The starting design is a 74-residue minibinder with three helices, modelled against putative aminotransferase A from Eubacteriales.

Target sequence: MPYQYAALEALTGPQDFNHYMVEQYCIRRDTLVERINKIPGLSCKAPRGTFYSFVNIKGTHKTSDEFAHDLLDKKQVVVVPGTAFGPGGEGYIRISYATSLEQIQKGMDLIEEYVKEYCK

Starting binder sequence: SDEDDSYYGFLPMFDENGNPDFRRLLRALHRSARYMSRGEIRAIIRLLTRRFIRKEGMSRREARRLAEDIMLNQ

Predicted starting complex, target first:
Amino acid sequence: MPYQYAALEALTGPQDFNHYMVEQYCIRRDTLVERINKIPGLSCKAPRGTFYSFVNIKGTHKTSDEFAHDLLDKKQVVVVPGTAFGPGGEGYIRISYATSLEQIQKGMDLIEEYVKEYCK
Amino acid sequence: SDEDDSYYGFLPMFDENGNPDFRRLLRALHRSARYMSRGEIRAIIRLLTRRFIRKEGMSRREARRLAEDIMLNQ
């Protein structure tokens, strides 16, 4: 009885939504990772169990703080400099992929433009 | 559209013509702040403060207060 109710709840209740959300976040994560790794100067590994990706920007020759401030100024994209999480975060930015796939693609277009235009 | 903004930490926001829209970006940051860590919130406050000073001509005090209102008032 209890597990039958739980199975029904998973199909018709919040659990169905949670499965959908997990799939959507995986698609968004994989899209972000793929797009980042195609931008010269940037790289990242697929995160596990989080909605954030730490992106290596050392190839841009900008500090984490410079990159984050300049990206907001030039392209109106917000990323968090990795140094916000400790000194070991220098050379990284943190990007959340907890947004729509459309917004991820548009944001990646703007980041790619920024890197091509301002990171030589 | 608002359906694109349910949970953010990475936010270009766009108007209906596909151009970046800073006002929508600020609203999305405001809606997303309760899902952010303290470190992330502090970093975004610094980013917004600098932008308000440089692009909007605000004093540092005014810019910081506005950034805090966006990120800390839920």

Every structure and outcome here comes from computation, and no affinity has been measured.

The binder's first helix sets Tyr7 and Tyr8 against target Ala98. A long loop follows, with Phe10 at target Ser96, Pro12 at target Val77, Gly107 and Leu110, Phe14 at target Lys106 and Leu110, and Pro20 at target Gln76. From the second helix, Leu25 and Leu29 cover target Val78. The third helix lays Leu47, Arg50 and Arg51 along the target helix bearing Ala68, His69 and Leu72, flanked by salt bridges from Glu40 to target Arg94 and from Arg54 to target Asp73. Each step is compared with the current lead, initially this design.

The first step puts phenylalanine in place of Leu11 and tyrosine in place of Arg51, and predicted binding is about unchanged. In the loop, Phe11 rests on target Val78, which leucine only grazed. On the third helix, Tyr51 keeps the contact with target Leu72 and adds Asp73. However, the binder shifts, and its Pro20 and Phe22 lose their contacts with target Gln76. Gains and losses may cancel, and neither swap is kept.

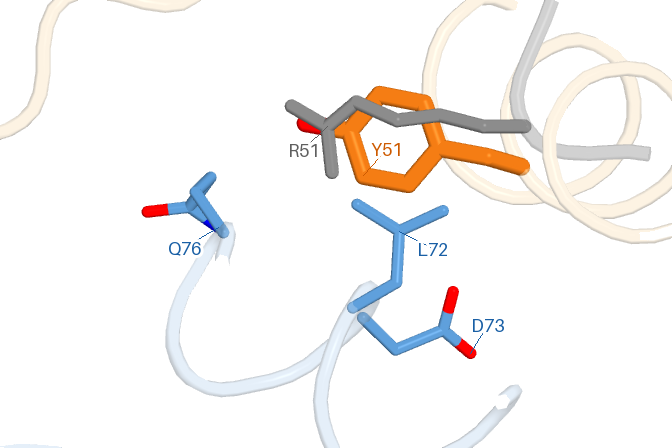
Tyrosine in place of Arg51 beside target Leu72, Asp73 and Gln76, with the old side chain gray, the new one orange and the target's residues blue. These views use one predicted model apiece and draw its polar contacts as dashes; the text counts only contacts that most of the models share.

With methionine alone in place of Leu11, the computed effect on binding is neutral. Leucine skims target residues 76 to 78, whereas the longer, flexible methionine reaches target Thr99, Ile104 and Gly107. The new contacts bring no evident advantage, so the starting design stays the lead.

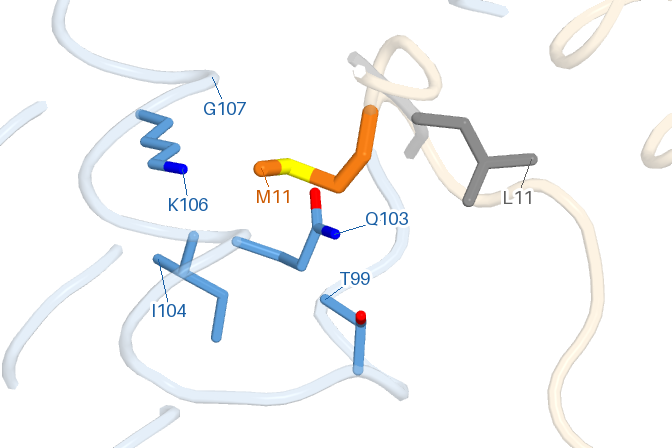
Methionine in place of Leu11, with target Thr99, Gln103, Ile104, Lys106 and Gly107.

Valine in place of Leu29 is predicted to weaken binding. Leucine reaches from the second helix to target Val78, but valine, a carbon shorter, has no lasting contact with the target. Binder Phe10 and Leu11 gain nonpolar contacts, while binder Arg54 comes near the similarly charged target Lys74. Lost cover over Val78 is a plausible cause, and leucine stays.

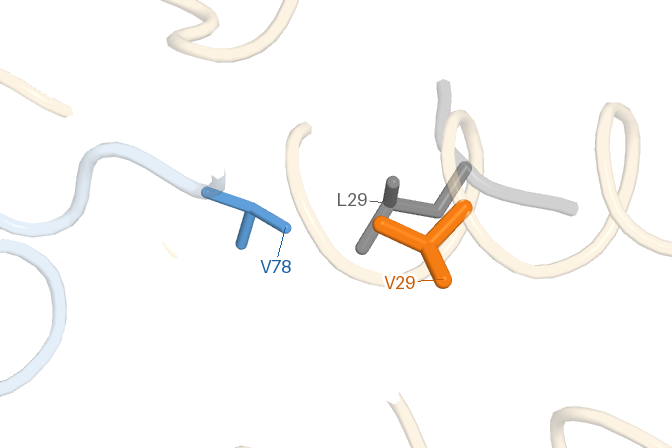
Valine in place of Leu29, with target Val78.

Relative to the current lead, a design with asparagine in place of Phe10 and tryptophan in place of Arg54 is expected to bind far worse. It cannot be placed reliably on the target, so only the old contacts offer clues. The loop gives up the ring that lay against target Ser96, and the third helix gives up the charge that paired with target Asp73. Either loss could matter, and both swaps are dropped.

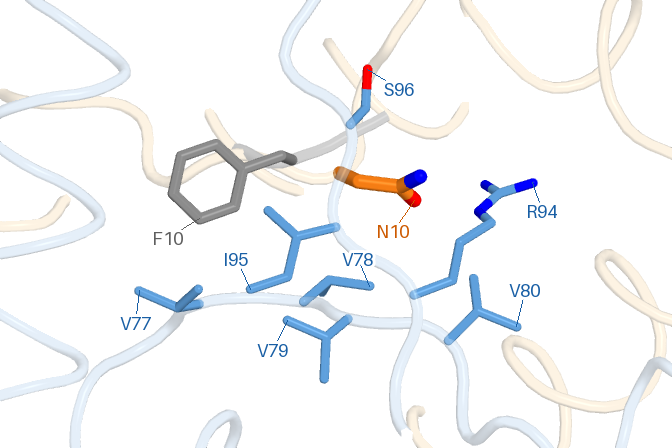
Asparagine in place of Phe10, with target Val77 to Val80 and Arg94 to Ser96.

Modelled binding falls after a step with threonine in place of Asp5 and methionine in place of Leu29. Position 5, in the first helix, has no persistent target contact with either side chain. Met29 still meets target Val78, although binder Pro12 loses touch with target Gly107. Methionine may fit less snugly than branched leucine, but the contacts do not settle the cause. The lead is unchanged.

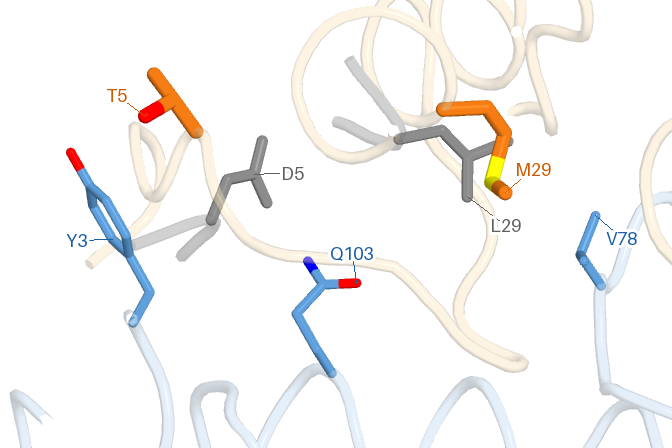
Methionine in place of Leu29 and threonine in place of Asp5, with target Tyr3, Val78 and Gln103.

The predicted effect of tyrosine in place of Phe22 and proline in place of Ala43 is severely detrimental. No dependable bound arrangement emerges. Phe22, in the second helix, hydrogen-bonded to target Gln76 through its backbone, which tyrosine could also do. Ala43 sat against target Pro81 from within the third helix, where proline would break a helical hydrogen bond. That makes proline the likelier culprit, though it is not tested alone. Both are discarded.

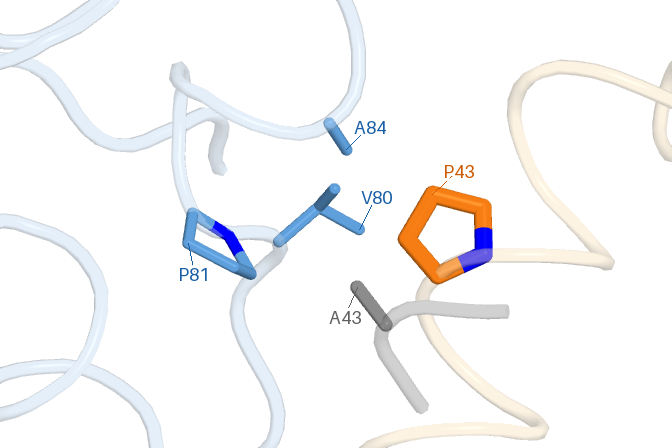
Proline in place of Ala43, with target Val80, Pro81 and Ala84.

Arginine in place of Phe14, together with phenylalanine in place of Leu25, weakens computed binding sharply. The complex becomes too uncertain to read new contacts. Phe14 lay against target Lys106 and Leu110, where arginine would bring positive charge beside a lysine. Leu25 fitted against target Gln76 and Val78, where a rigid ring may crowd the second helix. Neither is carried forward.

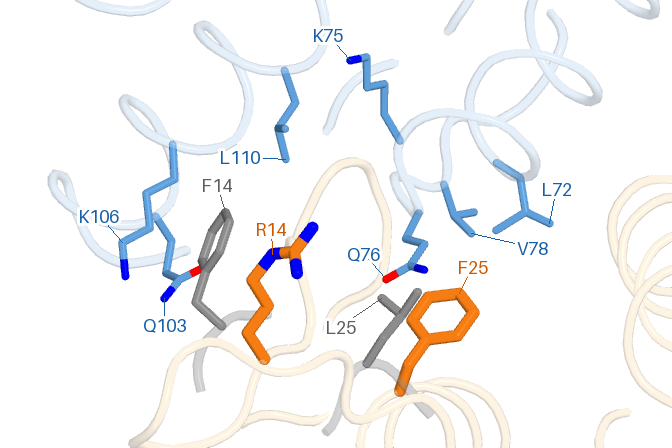
Phenylalanine in place of Leu25 and arginine in place of Phe14, with target residues including Gln76, Val78, Lys106 and Leu110.

Compared with the lead, asparagine in place of Leu48 probably binds far worse in the model, which finds no trustworthy position for the binder. Leu48, on the third helix, only brushes target Leu72, so direct contact hardly explains the drop. It may instead support the binder's own hydrophobic core, a job for which polar asparagine is poorly suited. Leucine is retained.

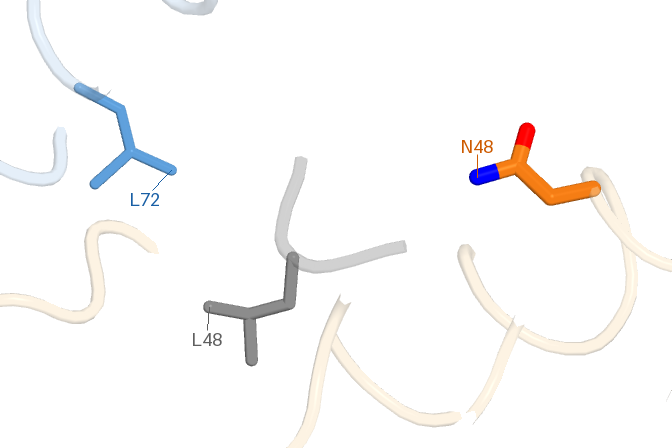
Asparagine in place of Leu48 near target Leu72, with the variant laid onto the earlier design's pose.

Predicted binding is reduced with tryptophan in place of Phe14 and leucine in place of Arg50. The larger ring keeps target Lys106 and Leu110 and adds Gln103, while Leu50 lies against target His69 as arginine did. The contacts do not explain the decline, a reminder that touching more of the target need not mean fitting it better. The pair is set aside.

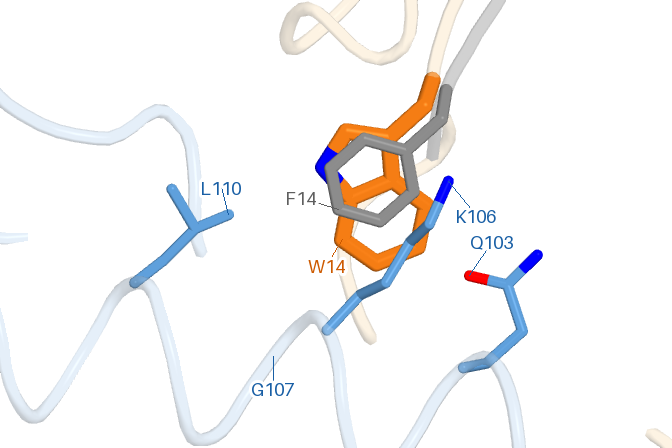
Tryptophan in place of Phe14, with target Gln103, Lys106, Gly107 and Leu110.

The modelled effect of glutamine in place of Pro20 is favorable. Proline, late in the loop, simply leaned on target Gln76. Glutamine hydrogen-bonds to the backbone of target Lys75 and lies against target Leu110. Binder Phe14 loses its own contact with that leucine, and binder Phe22 loses its hydrogen bond to target Gln76. The trade seems worthwhile, perhaps because glutamine offers both a nonpolar stem and a hydrogen-bond donor that proline lacks. This design becomes the current lead.

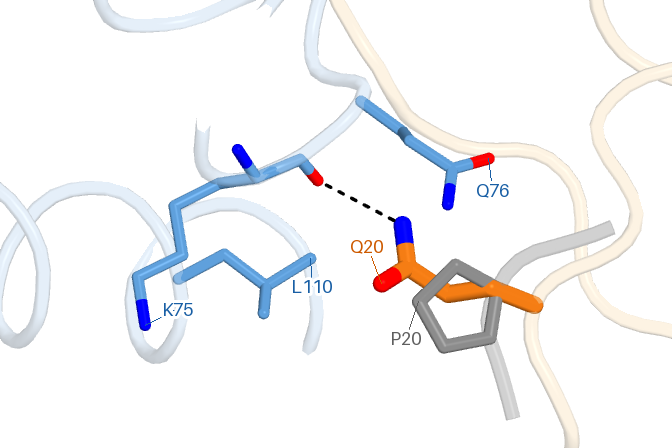
Glutamine in place of Pro20, with target Lys75, Gln76 and Leu110.

Asparagine in place of Leu48, now alongside Gln20, is predicted to weaken binding greatly. Once more the binder has no reliable placement, although the leucine scarcely met target Leu72. The repeat fits the idea that this side chain supports the binder's fold, and the swap is dropped.

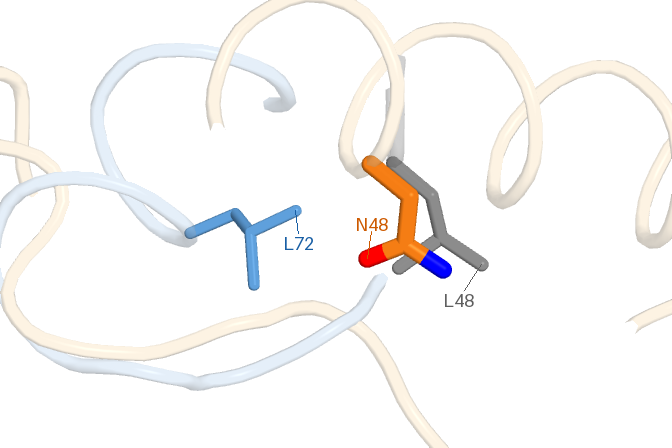
The Leu48-to-asparagine variant laid onto the earlier design's pose, with target Leu72.

Relative to the current lead, valine in place of Pro12 with phenylalanine in place of Arg51 is expected to bind better. Val12 keeps target Val77 but gives up Gly107 and Leu110. Phe51 extends the contact with target Leu72 to Asp73 and Gln76. Elsewhere, binder Leu11 forms a backbone-to-backbone hydrogen bond with target Val78, binder Gln20 adds one to the backbone of target Gln76, and binder Phe22 meets target Leu72. Removing proline may free the loop to align with the target's backbone, though this step cannot divide the credit. Both swaps join the lead.

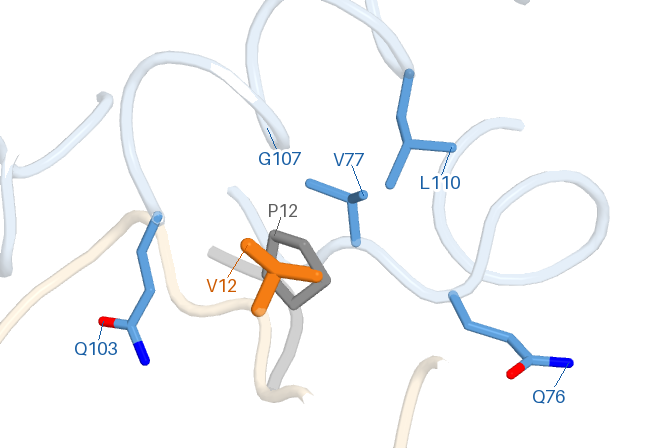
Valine in place of Pro12, with target Gln76, Val77, Gln103, Gly107 and Leu110.

Computed binding drops steeply with lysine in place of Gln20 and tryptophan in place of Lys55. Lys20 still hydrogen-bonds to target Gln76, but loses the bond to the backbone of target Lys75 and brings positive charge near that lysine. On the third helix, Lys55 rested against target Asp73 and bonded to its backbone, whereas Trp55 has only a hydrogen bond to that residue and no charge to complement it. Either change could be costly, and neither is kept.

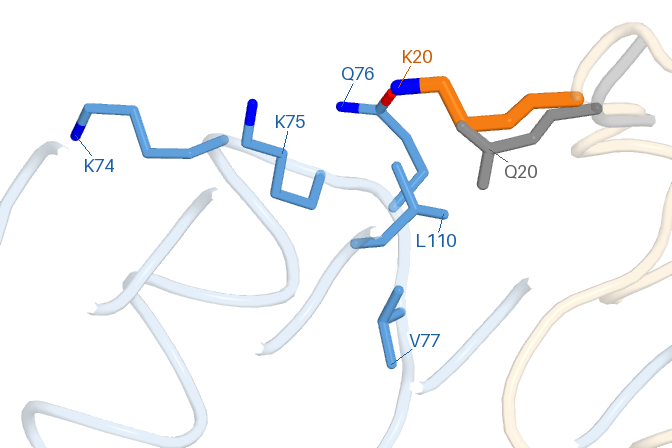
Lysine in place of Gln20, with target Lys74, Lys75, Gln76, Val77 and Leu110.

The predicted effect of methionine in place of Leu11 and leucine in place of Phe14 is favorable. Met11 preserves the backbone bond to target Val78 and settles among target Val77, Ile95, Gly107 and Met108, a hydrophobic site suited to a flexible chain. Where Phe14 touched only target Lys106, Leu14 also meets Glu102 and Gln103, and its backbone hydrogen-bonds to the latter. Binder Val12 moves from target Val77 to Gln103. Since methionine alone was neutral earlier, the gain may come from Leu14 or depend on the remodelled loop. Both swaps are carried forward.

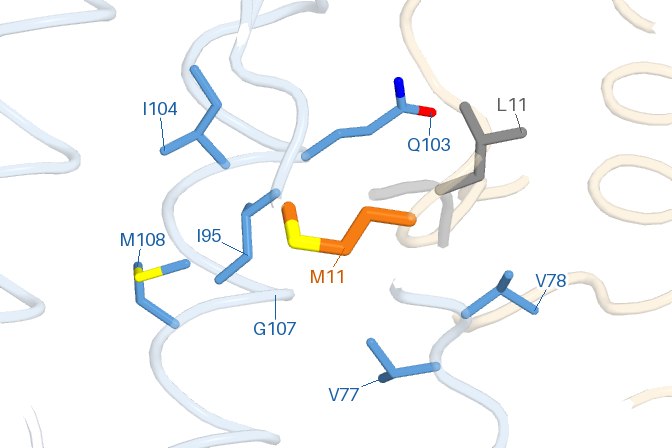
Methionine in place of Leu11, with target residues including Val77, Val78, Ile95, Gly107 and Met108.

Arginine in place of Leu14, with tyrosine in place of Arg50, weakens modelled binding greatly. Tyr50 stays against target His69, but Arg14 leaves the target helix at Glu102, Gln103 and Lys106 to hydrogen-bond with target Gln76. The binder shifts, and its Met11 loses target Ile95, Gly107 and Met108, the last two now met by binder Phe10. Dislodging the loop probably outweighs the new contacts, and the lead stands.

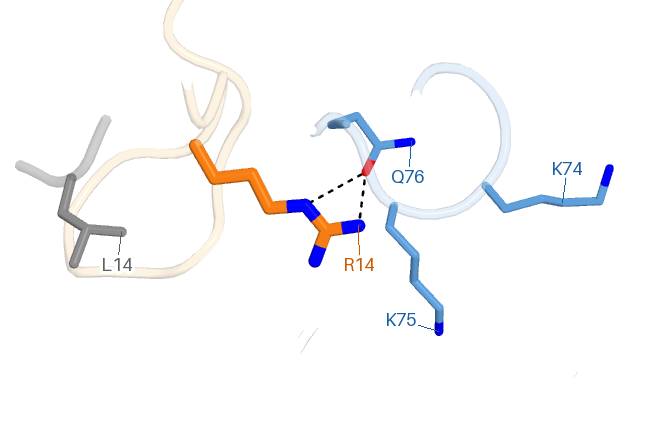
Arginine in place of Leu14 near target Lys74, Lys75 and Gln76, with the old binder laid onto the new pose.

Against the current lead, tyrosine in place of Leu14 plus tyrosine in place of Leu29 is expected to bind far worse. The model gives no credible complex. One leucine lay along target Glu102, Gln103 and Lys106, and the other covered target Val78. A bulky ring with a polar tip may be hard to accommodate at either site, so both leucines remain.

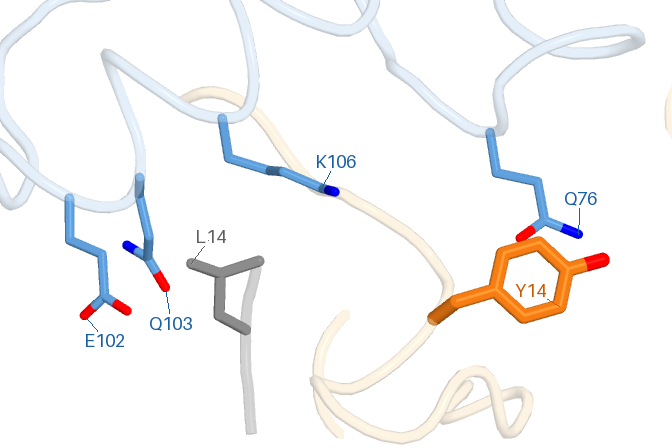
Tyrosine in place of Leu14, laid onto the earlier design's pose, with target Gln76, Glu102, Gln103 and Lys106.

Predicted binding is greatly reduced with lysine in place of Leu14 and glutamate in place of Gly18. The binder's position is again unresolved. Lysine would put positive charge by target Lys106, and glutamate would put negative charge by target Glu102, which Gly18 just grazed. Losing glycine may also restrict how the loop turns. These explanations cannot be separated, and both swaps are dropped.

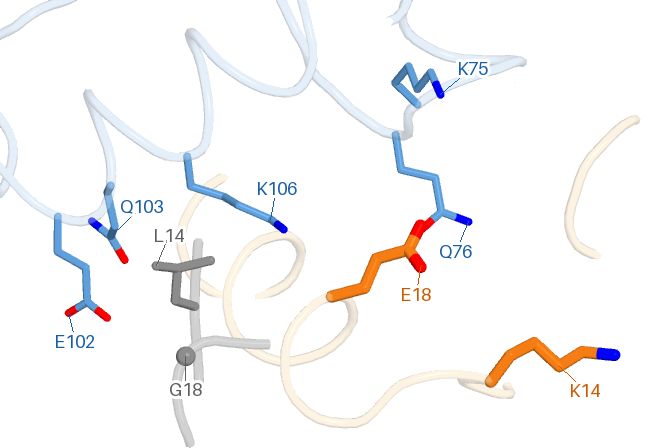
Lysine in place of Leu14 and glutamate in place of Gly18, laid onto the earlier design's pose, with target Lys75, Gln76, Glu102, Gln103 and Lys106.

The computed effect of valine in place of Leu47 is detrimental. Leucine spans target Ala68 and His69, while valine keeps His69 and trades Ala68 for Leu72. Binder Phe51 loses target Gln76, although binder Phe10 gains target Val80. Valine's shorter reach and weaker liking for helices may both hinder the seating of the third helix. Leucine stays.

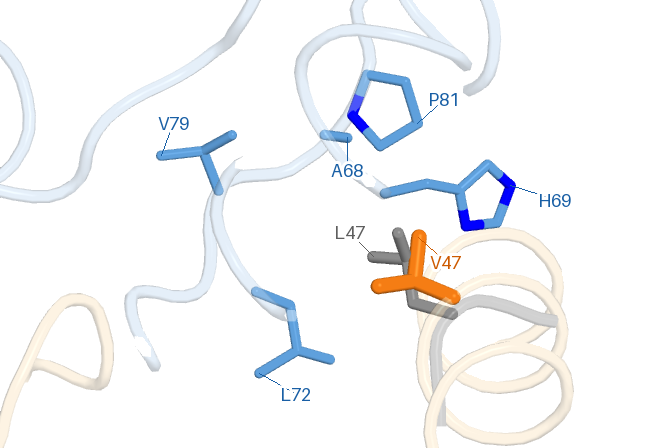
Valine in place of Leu47, with target Ala68, His69, Leu72, Val79 and Pro81.

Restoring arginine in place of Phe51 leaves predicted binding about as it is. Arginine keeps target Leu72 but lets go of Asp73 and Gln76. Binder Phe22 also loses target Leu72, and binder Lys55 loses its bond to the backbone of target Asp73. These contacts seem dispensable here, which suggests that Val12 mattered more than Phe51 when the two arrived together. The lead keeps phenylalanine.

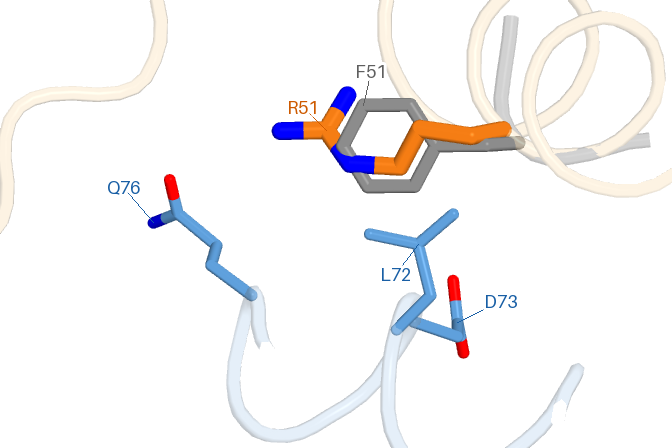
Arginine in place of Phe51, with target Leu72, Asp73 and Gln76.

The best design overall carries Met11, Val12, Leu14, Gln20 and Phe51. It is predicted to bind far better than the starting design, and its interface is modelled with confidence.

Final binder sequence: SDEDDSYYGFMVMLDENGNQDFRRLLRALHRSARYMSRGEIRAIIRLLTRFFIRKEGMSRREARRLAEDIMLNQ

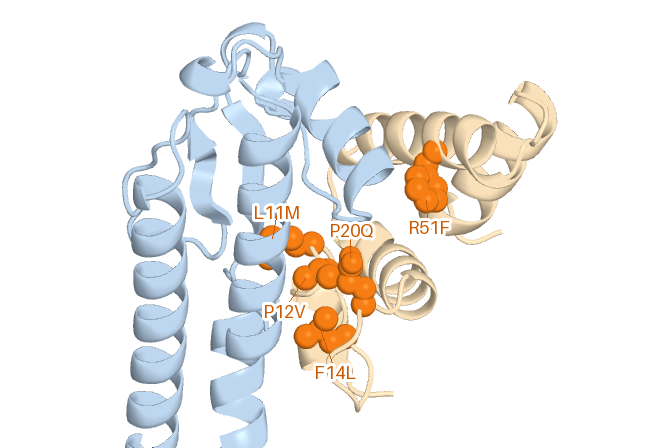
The whole final complex, with the target pale blue, the binder pale orange and the side chains that differ from the start as orange spheres.

Against this target, the predictions favor a binder loop that combines backbone hydrogen bonds with modest hydrophobic side chains. In the preferred combination, Met11 bonds to the backbone of target Val78 while reaching toward target Ile95 and Met108, valine replaces proline at position 12, and Leu14 lies along target Glu102, Gln103 and Lys106. At position 20, the clearest single gain comes from glutamine, a neutral donor for the target backbone at Lys75 and Gln76.

On the binder's helices, the predictions favor keeping Leu25 and Leu29 over target Val78, Leu47 against target Ala68 and His69, small Ala43 by target Pro81, and Leu48 despite its slight contact. Position 51 accepts either phenylalanine or arginine against target Leu72. The best model also pairs binder Glu40 with target Arg94, binder Arg46 with target Asp65, and binder Arg54 and Lys55 with target Asp73, though none of these salt bridges is tested alone.

The clearest things to avoid are shortening Leu29 or Leu47 to valine and making Leu48 polar. On the weaker evidence of paired swaps, the predictions also disfavor positive charge at binder positions 14 and 20, tryptophan or tyrosine at 14, and proline within the third helix.